Binding the helical face of YgiN with an antibody Fv

The site considered here, on the quinol monooxygenase YgiN from Alphaproteobacteria, poses a problem of mixed chemistry. Its mostly helical surface sets phenylalanines and small glycines and alanines among amides and charges of both signs. A binder has to cover the nonpolar parts without leaving polar groups buried and unpaired.

The target sequence: MFTLTAILRAKPGHEDKVKAALLKVGAFAREQEPDTAGFFVSQSAEDARVFVTHERFADQAAMDRHNQGAGSKGFFAEAGDLLDGPVTVVTGPEIFEK

The starting Fv: VH: QVQLPESGPRLVKPSETLSLTCSVSGESKDIKAHFWTWIRQHPGKGLEWIGNILYKVYLNYSPSLKTRLTISIDTSKNQFYLRLNSATAADTAVYYCARDRDVDKDEDDDDDDEGVWGQGTTVTVSS VL: DIVMTQSPLSLPVTPGEPASISCRSSQSVQRLIFGYGLDWYLQKPGQSPQLLIYLASRRDSGVPDRFSGSGSGTYFTLKISRVEAEDVGVYYCMQDFKIPETFGQGTKVEIK

Predicted starting complex, target first:
């Protein structure tokens, strides 16, 4: 498995809109992205504006398809201006799974 | 190959509704996985984005047309639609439908990563 | 709305010459690690537009390698290394980063 972890911060007062947009990406991936093996979204307990995604892909090509696909395009079109600062992204092979 | 023929009345009277259909044919597999877009081009002018739809996920309209505009999709017929109410002469244009491109670096099917436009249909709004 | 500004608006060329078209956006059209929401189209006389370049620098299938795209942030360039007669038409840049999606005014490339 190849993975992507992203940390997103909503602008103040836009937490619910960013959350809803992330859930749309997840629903689209579940229904239309068979090569996206997992799409996990959490909201920080310490700062409700902060969201973390952990995404699991069959390989790096599957990650590229997700990143360049309609779900991702729609997310940035809807929520890109609602983010506070840059998105942190880390990618790499999955080295352990329980 | 995906083909996107546009169809509908070519002459529309002022105040009536402009209605167009885009039929998705060829090797298209799942209409639900792509954005489908309407664009128009006024005589002698550049391109204007009208709106797009991603089945059950996103529906987006150009703000200048939003109050008169409906875009919809019928996945069972592989068709998507443009409806523009209260037409005026300013709506005279060539109307295109298009599939947004996807990126697919590892697949042999070139249609999956290609932006596809229909041939366009001219609609004239005149008394 | 993001305003896309092309330069030049008219570009007379001689076959075999290089050509360059610029596109400036009124704000960044960066999709972070996913590339830029910036495409280039060619509309040949009497035809519908056809995609040349997507994500600022990727050639669409079947597009000759004499076409190249580059740029970042708010400034993008389409280059044709050696213009051929079949390359005449109107070139448009387009951003799909924000709603509404918007096109540049077009650059008419024609033989001198």
């Amino acid at each position: 498995m190849f993975t992507l972890t992203a940390i997103l911060r909503a602008k103040p007062g836009h937490e619910d809109k960013v959350k809803a947009a992330l859930l749309k990406v997840g629903a689209f991936a579940r229904e239309q992205e068979p090569d996206t093996a997992g799409f996990f979204v959490s909201q920080s307990a310490e700062d409700a504006r902060v969201f973390v995604t952990h995404e699991r892909f069959a390989d790096q090509a599957a990650m590229d398809r997700h990143n360049q696909g309609a779900g991702s395009k729609g997310f940035f079109a809807e929520a890109g201006d609602l983010l506070d600062g840059p998105v942190t992204v880390v990618t790499g092979p999955e080295i352990f799974e329980k | 190959q995906v083909q996107l023929p546009e169809s509908g009345p070519r002459l529309v009277k002022p105040s009536e509704t402009l209605s167009l259909t885009c039929s998705v044919s060829g090797e298209s597999k799942d209409i639900k996985a792509h954005f489908w877009t309407w664009i128009r081009q006024h005589p002698g002018k550049g391109l204007e984005w009208i709106g797009n739809i991603l089945y059950k996920v996103y529906l987006n309209y150009s703000p200048s047309l939003k109050t008169r505009l409906t875009i919809s999709i019928d996945t069972s017929k592989n068709q998507f639609y443009l409806r523009l109410n209260s037409a005026t002469a300013a709506d005279t244009a060539v109307y295109y439908c298009a599939r947004d491109r996807d990126v697919d670096k590892d697949e042999d099917d070139d249609d999956d990563d290609e932006g596809v436009w229909g041939q366009g249909t001219t609609v004239t709004v005149s008394s | 709305d993001i305003v896309m500004t092309q330069s030049p608006l008219s570009l007379p060329v001689t076959p075999g010459e290089p050509a360059s078209i610029s596109c400036r956006s009124s704000q960044s059209v960066q999709r972070l690690i996913f590339g830029y929401g910036l495409d280039w189209y060619l509309q040949k006389p009497g035809q519908s537009p056809q995609l040349l370049i997507y994500l600022a620098s990727r050639r669409d299938s079947g597009v000759p390698d004499r076409f190249s795209g580059s740029g970042s942030g708010t400034y993008f360039t389409l280059k044709i290394s050696r213009v051929e007669a079949e390359d005449v038409g109107v070139y448009y840049c387009m951003q799909d980063f924000k709603i509404p999606e918007t096109f540049g005014q077009g650059t008419k490339v024609e033989i001198k």

The structures and outcomes that follow are all model predictions, and none has been checked by experiment. Binder residues are marked HC (heavy chain) or LC (light chain), unmarked residues are the target's, and numbering is sequential along each chain. Each mutant is compared with the parent sequence, the best design up to that point.

Relative to the starting parent sequence, HC D106E is predicted to bind about the same. HC Asp106, in CDR-H3, only grazes Arg65, and the longer glutamate finds no steady partner. An acid near an arginine does not guarantee a salt bridge.

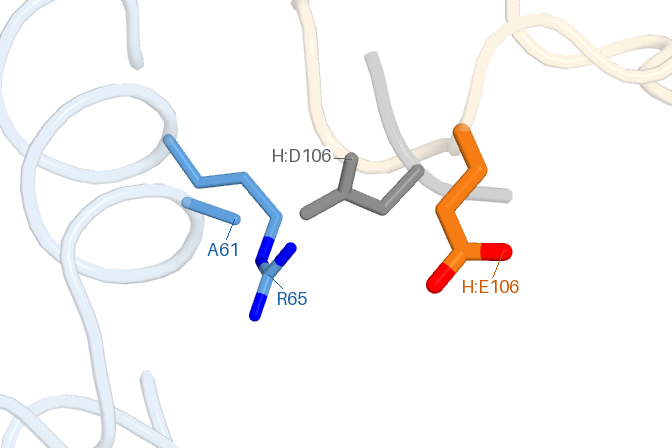
HC D106E near target Ala61 and Arg65, with the old side chain gray, the new one orange and target residues blue. These views use one predicted model apiece and draw its polar contacts as dashes; the text follows the consensus of the predictions, so the two can differ.

LC F34L, in CDR-L1, has no clear consequence for predicted complex formation. Like phenylalanine, leucine packs against Asn67 and Phe76 and keeps the backbone hydrogen bond to Gln68. An aromatic ring seems unnecessary here.

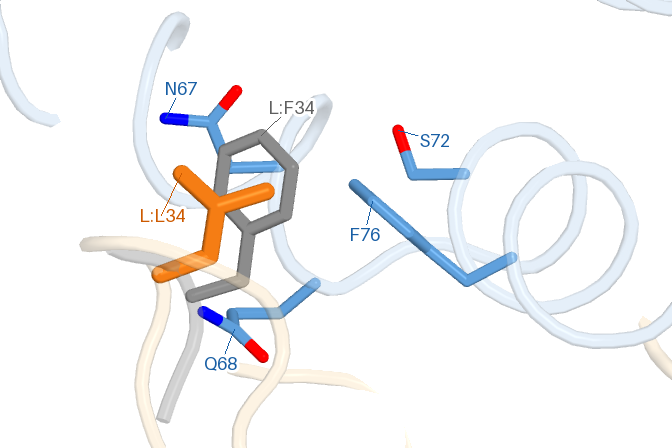
LC F34L with target Asn67, Gln68, Ser72 and Phe76.

HC K32S with LC K98Y likely gives a poorer binder in the model. The CDR-H1 serine gains a hydrogen bond to Gln32, which lysine only brushed. In CDR-L3, however, tyrosine cannot reproduce the salt bridge from LC Lys98 to Asp81. The lost charge pair is a plausible cause, though neither mutation is tested alone.

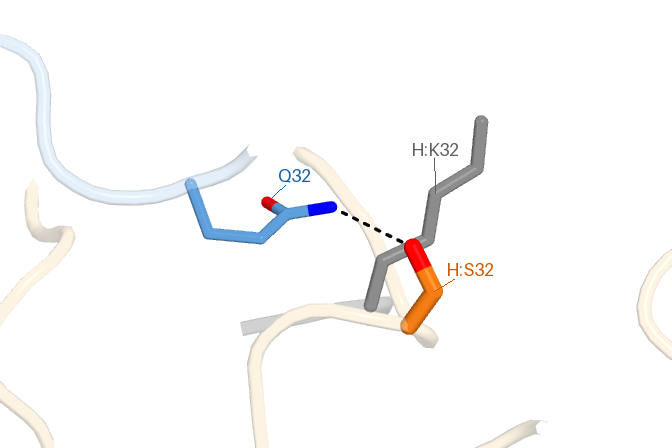
HC K32S with target Gln32.

By the model's reckoning, the HC V57G and LC F34G mutant is a weaker binder than the parent sequence. HC Val57 in CDR-H2 rests against Lys24, and glycine hardly reaches it. LC Gly34 gives up the packing on Asn67 and Phe76 and the bond to Gln68. Glycine both removes surface and loosens a loop, so either mutation could contribute.

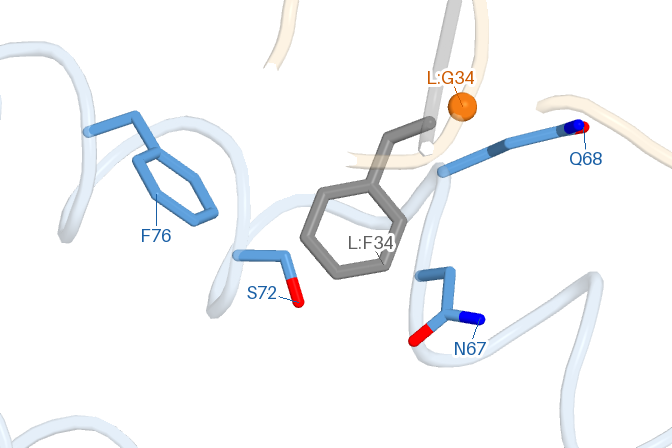
LC F34G with target Asn67, Gln68, Ser72 and Phe76.

Relative to the parent sequence, LC G37A is predicted to bind better, and it is carried forward. Neither residue at this CDR-L1 position holds a target contact, so contacts do not explain the gain. The added methyl group may steady the loop.

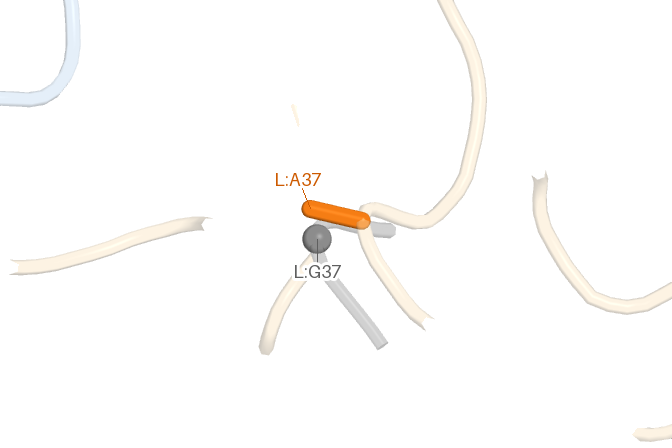
LC G37A, with no target residue close enough to be drawn.

For HC V103E with LC F97Y, the predicted consequence is little or no difference. In CDR-H3, valine packs on Arg65 and Gln68, while glutamate keeps only Arg65 and forms no salt bridge. In CDR-L3, tyrosine lies against Phe76 as phenylalanine does. The bond from LC Phe34 to Gln68 and a salt bridge from LC Arg58 to Asp64 both lapse, so neither appears essential.

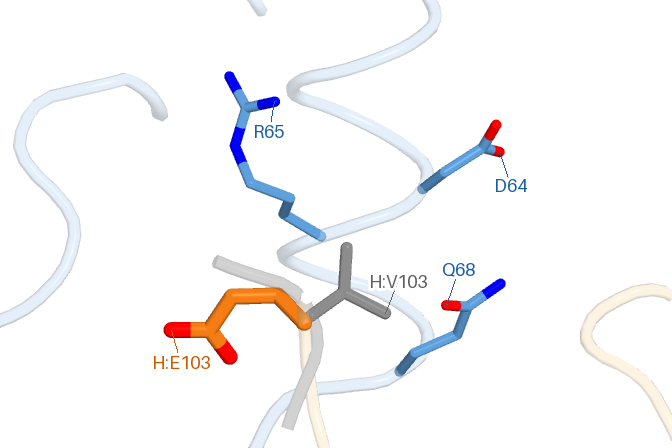
HC V103E with target Asp64, Arg65 and Gln68.

HC D30I with LC F97P makes a far poorer binder, according to the prediction. HC position 30, in CDR-H1, has no steady contact before or after. LC Pro97 scarcely touches Phe76, where both aromatic residues pack. Proline also constrains the backbone and lacks an amide hydrogen, making it the likelier culprit of the two.

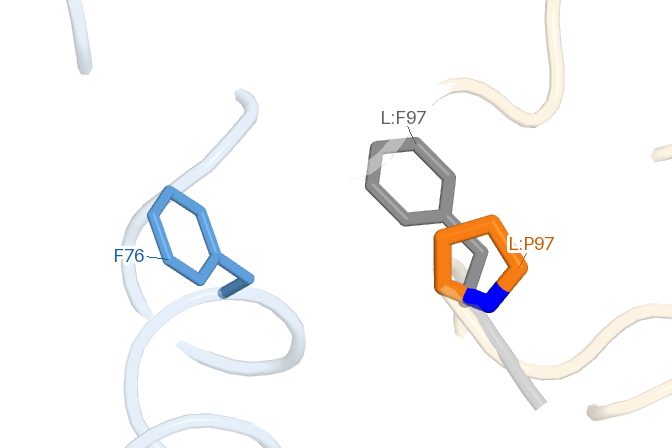
LC F97P with target Phe76.

The model reckons the HC Y58R mutant a weaker binder than the parent sequence. HC Tyr58, in CDR-H2, packs on Lys24, Gly74 and Glu78 and hydrogen bonds to the Phe75 backbone. Arginine keeps that packing, bonds instead to the Ala21 and Gly74 backbones, and forms a salt bridge with Glu78. It also brings positive charge close to Lys24. A neutral ring probably suits a spot flanked by opposite charges better.

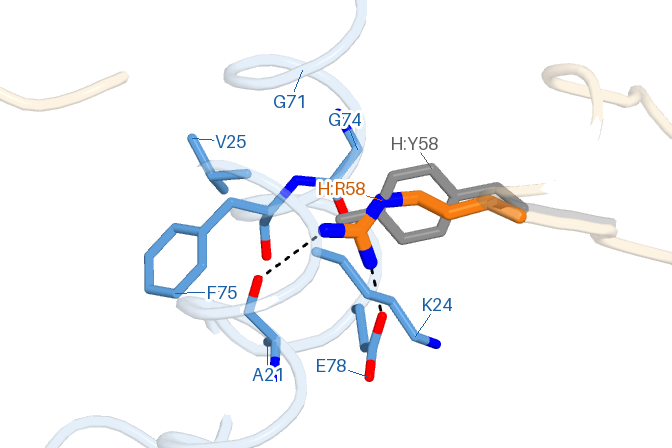
HC Y58R with target Ala21, Lys24, Gly74, Phe75 and Glu78.

Against the parent sequence, HC L54S with LC R58Y is expected to bind far worse. HC Leu54, in CDR-H2, covers Phe28 and Ala70, and serine trades this for a hydrogen bond to Gln32. In CDR-L2, tyrosine forfeits the Asp64 salt bridge. HC Phe35 also leaves Lys73 and Gly74, and HC Tyr58 loses its bond to Phe75. Since the Asp64 bridge has lapsed harmlessly before, the uncovered nonpolar patch is the stronger suspect.

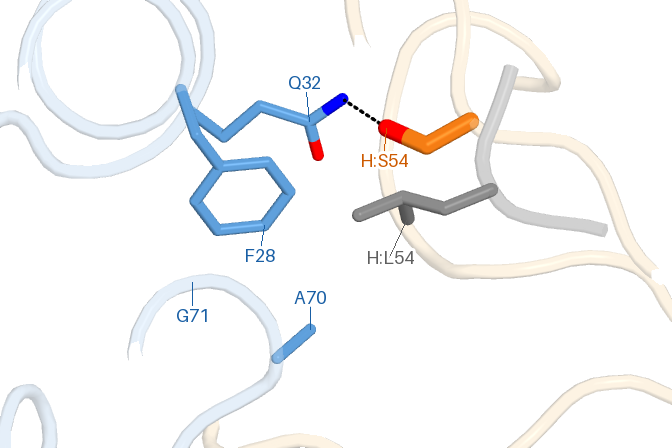
HC L54S with target Phe28, Gln32, Ala70 and Gly71.

The computed consequence of HC L54K with LC D96N is a large loss of binding. Lysine still reaches Phe28 but leaves Ala70, and places a charge by a nonpolar patch. In CDR-L3, asparagine stays against Lys73 without the aspartate's salt bridge. HC Tyr58 again loses its bond to Phe75. Either mutation, or both, could be responsible.

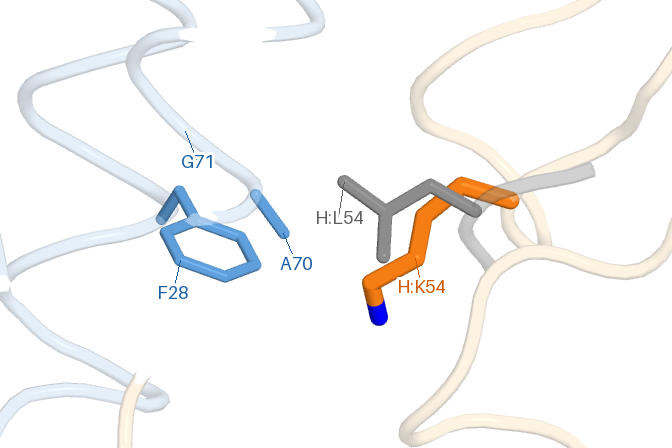
HC L54K with target Phe28, Ala70 and Gly71.

HC D30Y with LC L55F is likely on par with the parent sequence in predicted binding. HC Tyr30 stays out of steady contact, and in CDR-L2 phenylalanine packs on Gln68 just as leucine does. This tolerance at HC position 30 supports the earlier suspicion of LC Pro97.

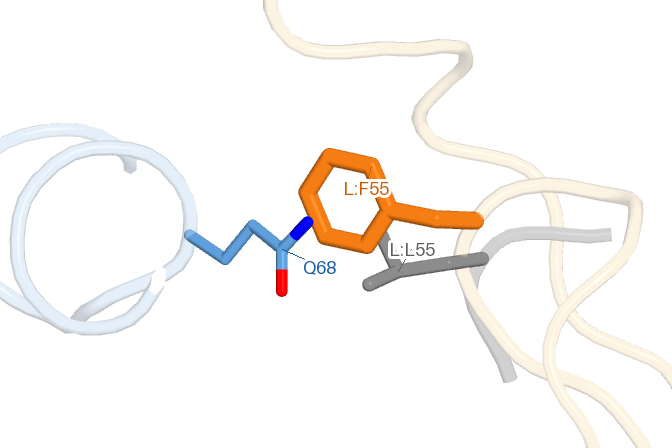
LC L55F with target Gln68.

By the model's estimate, the HC V103H and LC R31H mutant is a much weaker binder. HC His103 gains a backbone-to-backbone hydrogen bond with Gln68 but leaves Arg65. In CDR-L1, LC Arg31 spans Lys73 and Phe76, whereas the shorter histidine reaches only Phe76. LC Phe34 also loses its hold on Leu4 and Gln68. The rings may fit poorly, but their effects cannot be separated.

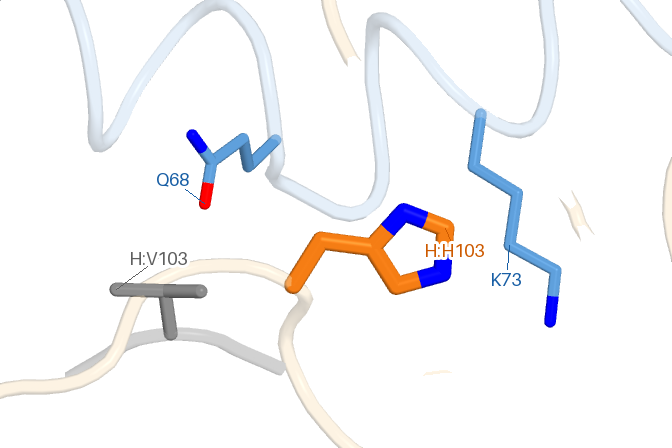
HC V103H with target Gln68 and Lys73, the old binder laid onto the new pose.

Relative to the parent sequence, HC N60L with LC K98R is predicted to bind better, and both mutations are kept. In CDR-H2, leucine packs on Glu78, where asparagine had no steady contact. LC Arg98 preserves the Asp81 salt bridge, adds packing on Gly80 and Asp81, and hydrogen bonds to the Phe76 backbone. Its broad guanidinium group can serve more partners than a lysine amine. HC Tyr58 also gains a bond to the Gly71 backbone. The credit belongs to the pair.

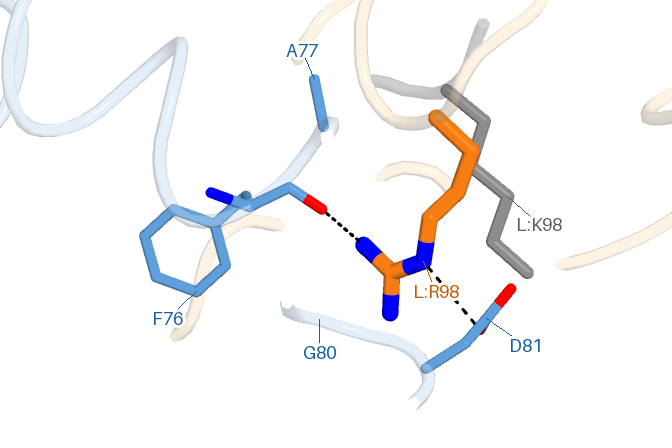
LC K98R with target Phe76, Ala77, Gly80 and Asp81.

LC G35I with LC E101F makes no real difference to modelled complex formation. The CDR-L1 isoleucine gains packing on Asn67, and the CDR-L3 phenylalanine meets Ala77, replacing a glutamate that by now only skims Lys73. Meanwhile LC Ile33 leaves Val89, and LC Phe34 leaves Leu4 and Asn67. The gains and losses may simply cancel.

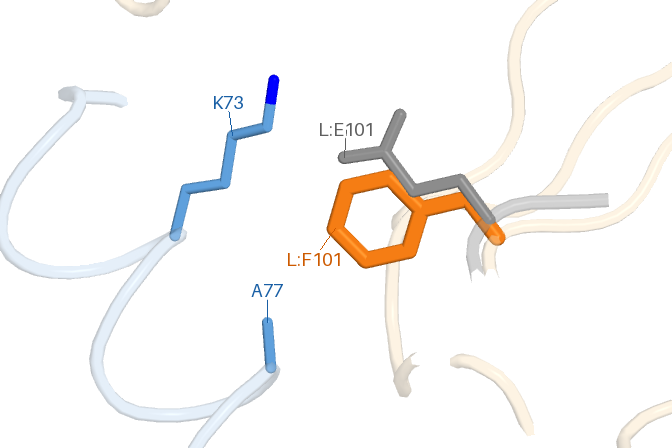
LC E101F with target Lys73 and Ala77.

HC V103N with HC K105S likely gives a better binder, the model predicts, and this mutant becomes the parent sequence. HC Val103 at this stage hardly meets Gln68, while asparagine makes a backbone-to-backbone hydrogen bond with it plus a second hydrogen bond. HC Asp102 settles against Gly69. HC Ser105 only brushes Arg65, as lysine did, but removes a nearby like charge. Both mutations may help.

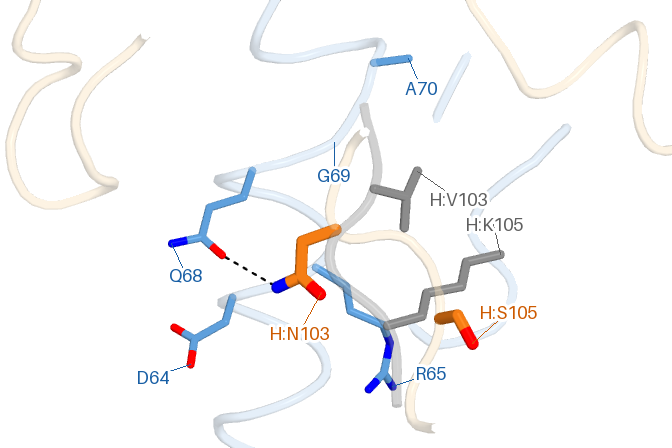
HC V103N and HC K105S with target Asp64, Arg65, Gln68, Gly69 and Ala70.

By the model's reckoning, the HC V57M and LC D96E mutant binds far more weakly than the parent sequence. Valine here packs on Lys24 and Phe28, while methionine shifts to Ala27 and Phe28, with a backbone hydrogen bond to Lys24. LC Glu96 keeps the Lys73 salt bridge but loses the aspartate's packing. HC Tyr58 comes away from Gly71 and loses its packing on Phe75, suggesting that one or both longer side chains disturb the fit.

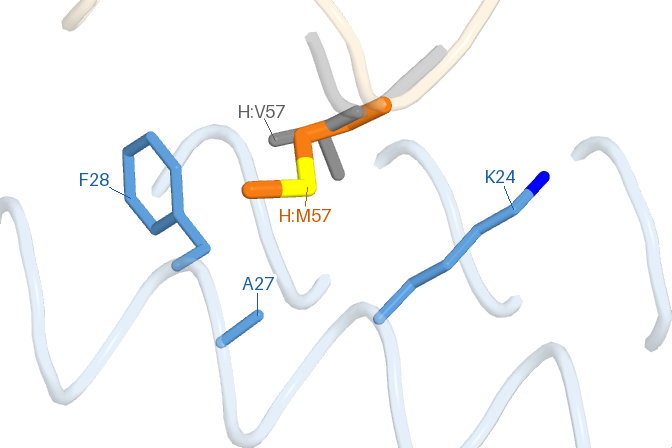
HC V57M with target Lys24, Ala27 and Phe28.

The best design overall carries LC G37A, HC N60L, LC K98R, HC V103N and HC K105S. It is predicted to bind far better than the starting Fv, with a confidently modelled interface.

Its sequence: VH: QVQLPESGPRLVKPSETLSLTCSVSGESKDIKAHFWTWIRQHPGKGLEWIGNILYKVYLLYSPSLKTRLTISIDTSKNQFYLRLNSATAADTAVYYCARDRDNDSDEDDDDDDEGVWGQGTTVTVSS VL: DIVMTQSPLSLPVTPGEPASISCRSSQSVQRLIFGYALDWYLQKPGQSPQLLIYLASRRDSGVPDRFSGSGSGTYFTLKISRVEAEDVGVYYCMQDFRIPETFGQGTKVEIK

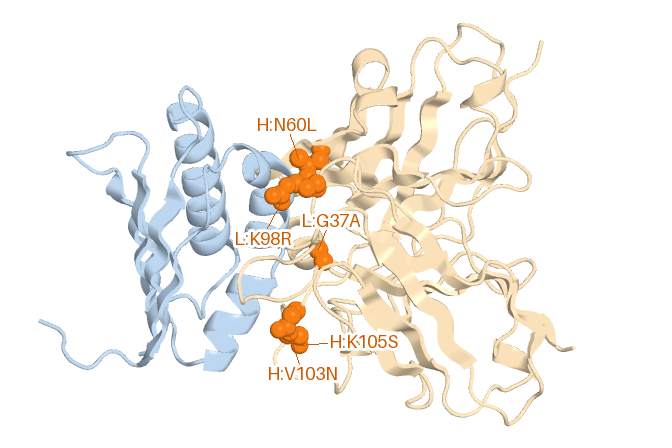
The final complex, with the target pale blue, the binder pale orange and side chains that differ from the start as orange spheres.

The predictions favor nonpolar cover for the target's helices: HC Leu54 on Phe28 and Ala70, a compact HC Val57 on Lys24 and Phe28, and HC Phe35 and HC Tyr58 over Gly74, with HC Leu60 against Glu78. Phe76 is best met by an aromatic residue at LC 97, phenylalanine or leucine at LC 34, and the long LC Arg31. Among polar partners, they favor LC Asp96 and HC Asp100 for Lys73, LC Arg98 for Asp81 and HC Asn103 for Gln68, with alanine at LC 37 away from the contact surface.

They disfavor arginine at HC 58 beside Lys24. Less certainly, because these come from paired mutations, they argue against polar residues at HC 54, glycine or proline in place of packing side chains, histidines at HC 103 and LC 31, longer residues at HC 57 and LC 96, and removing the charges that face Lys73 and Asp81.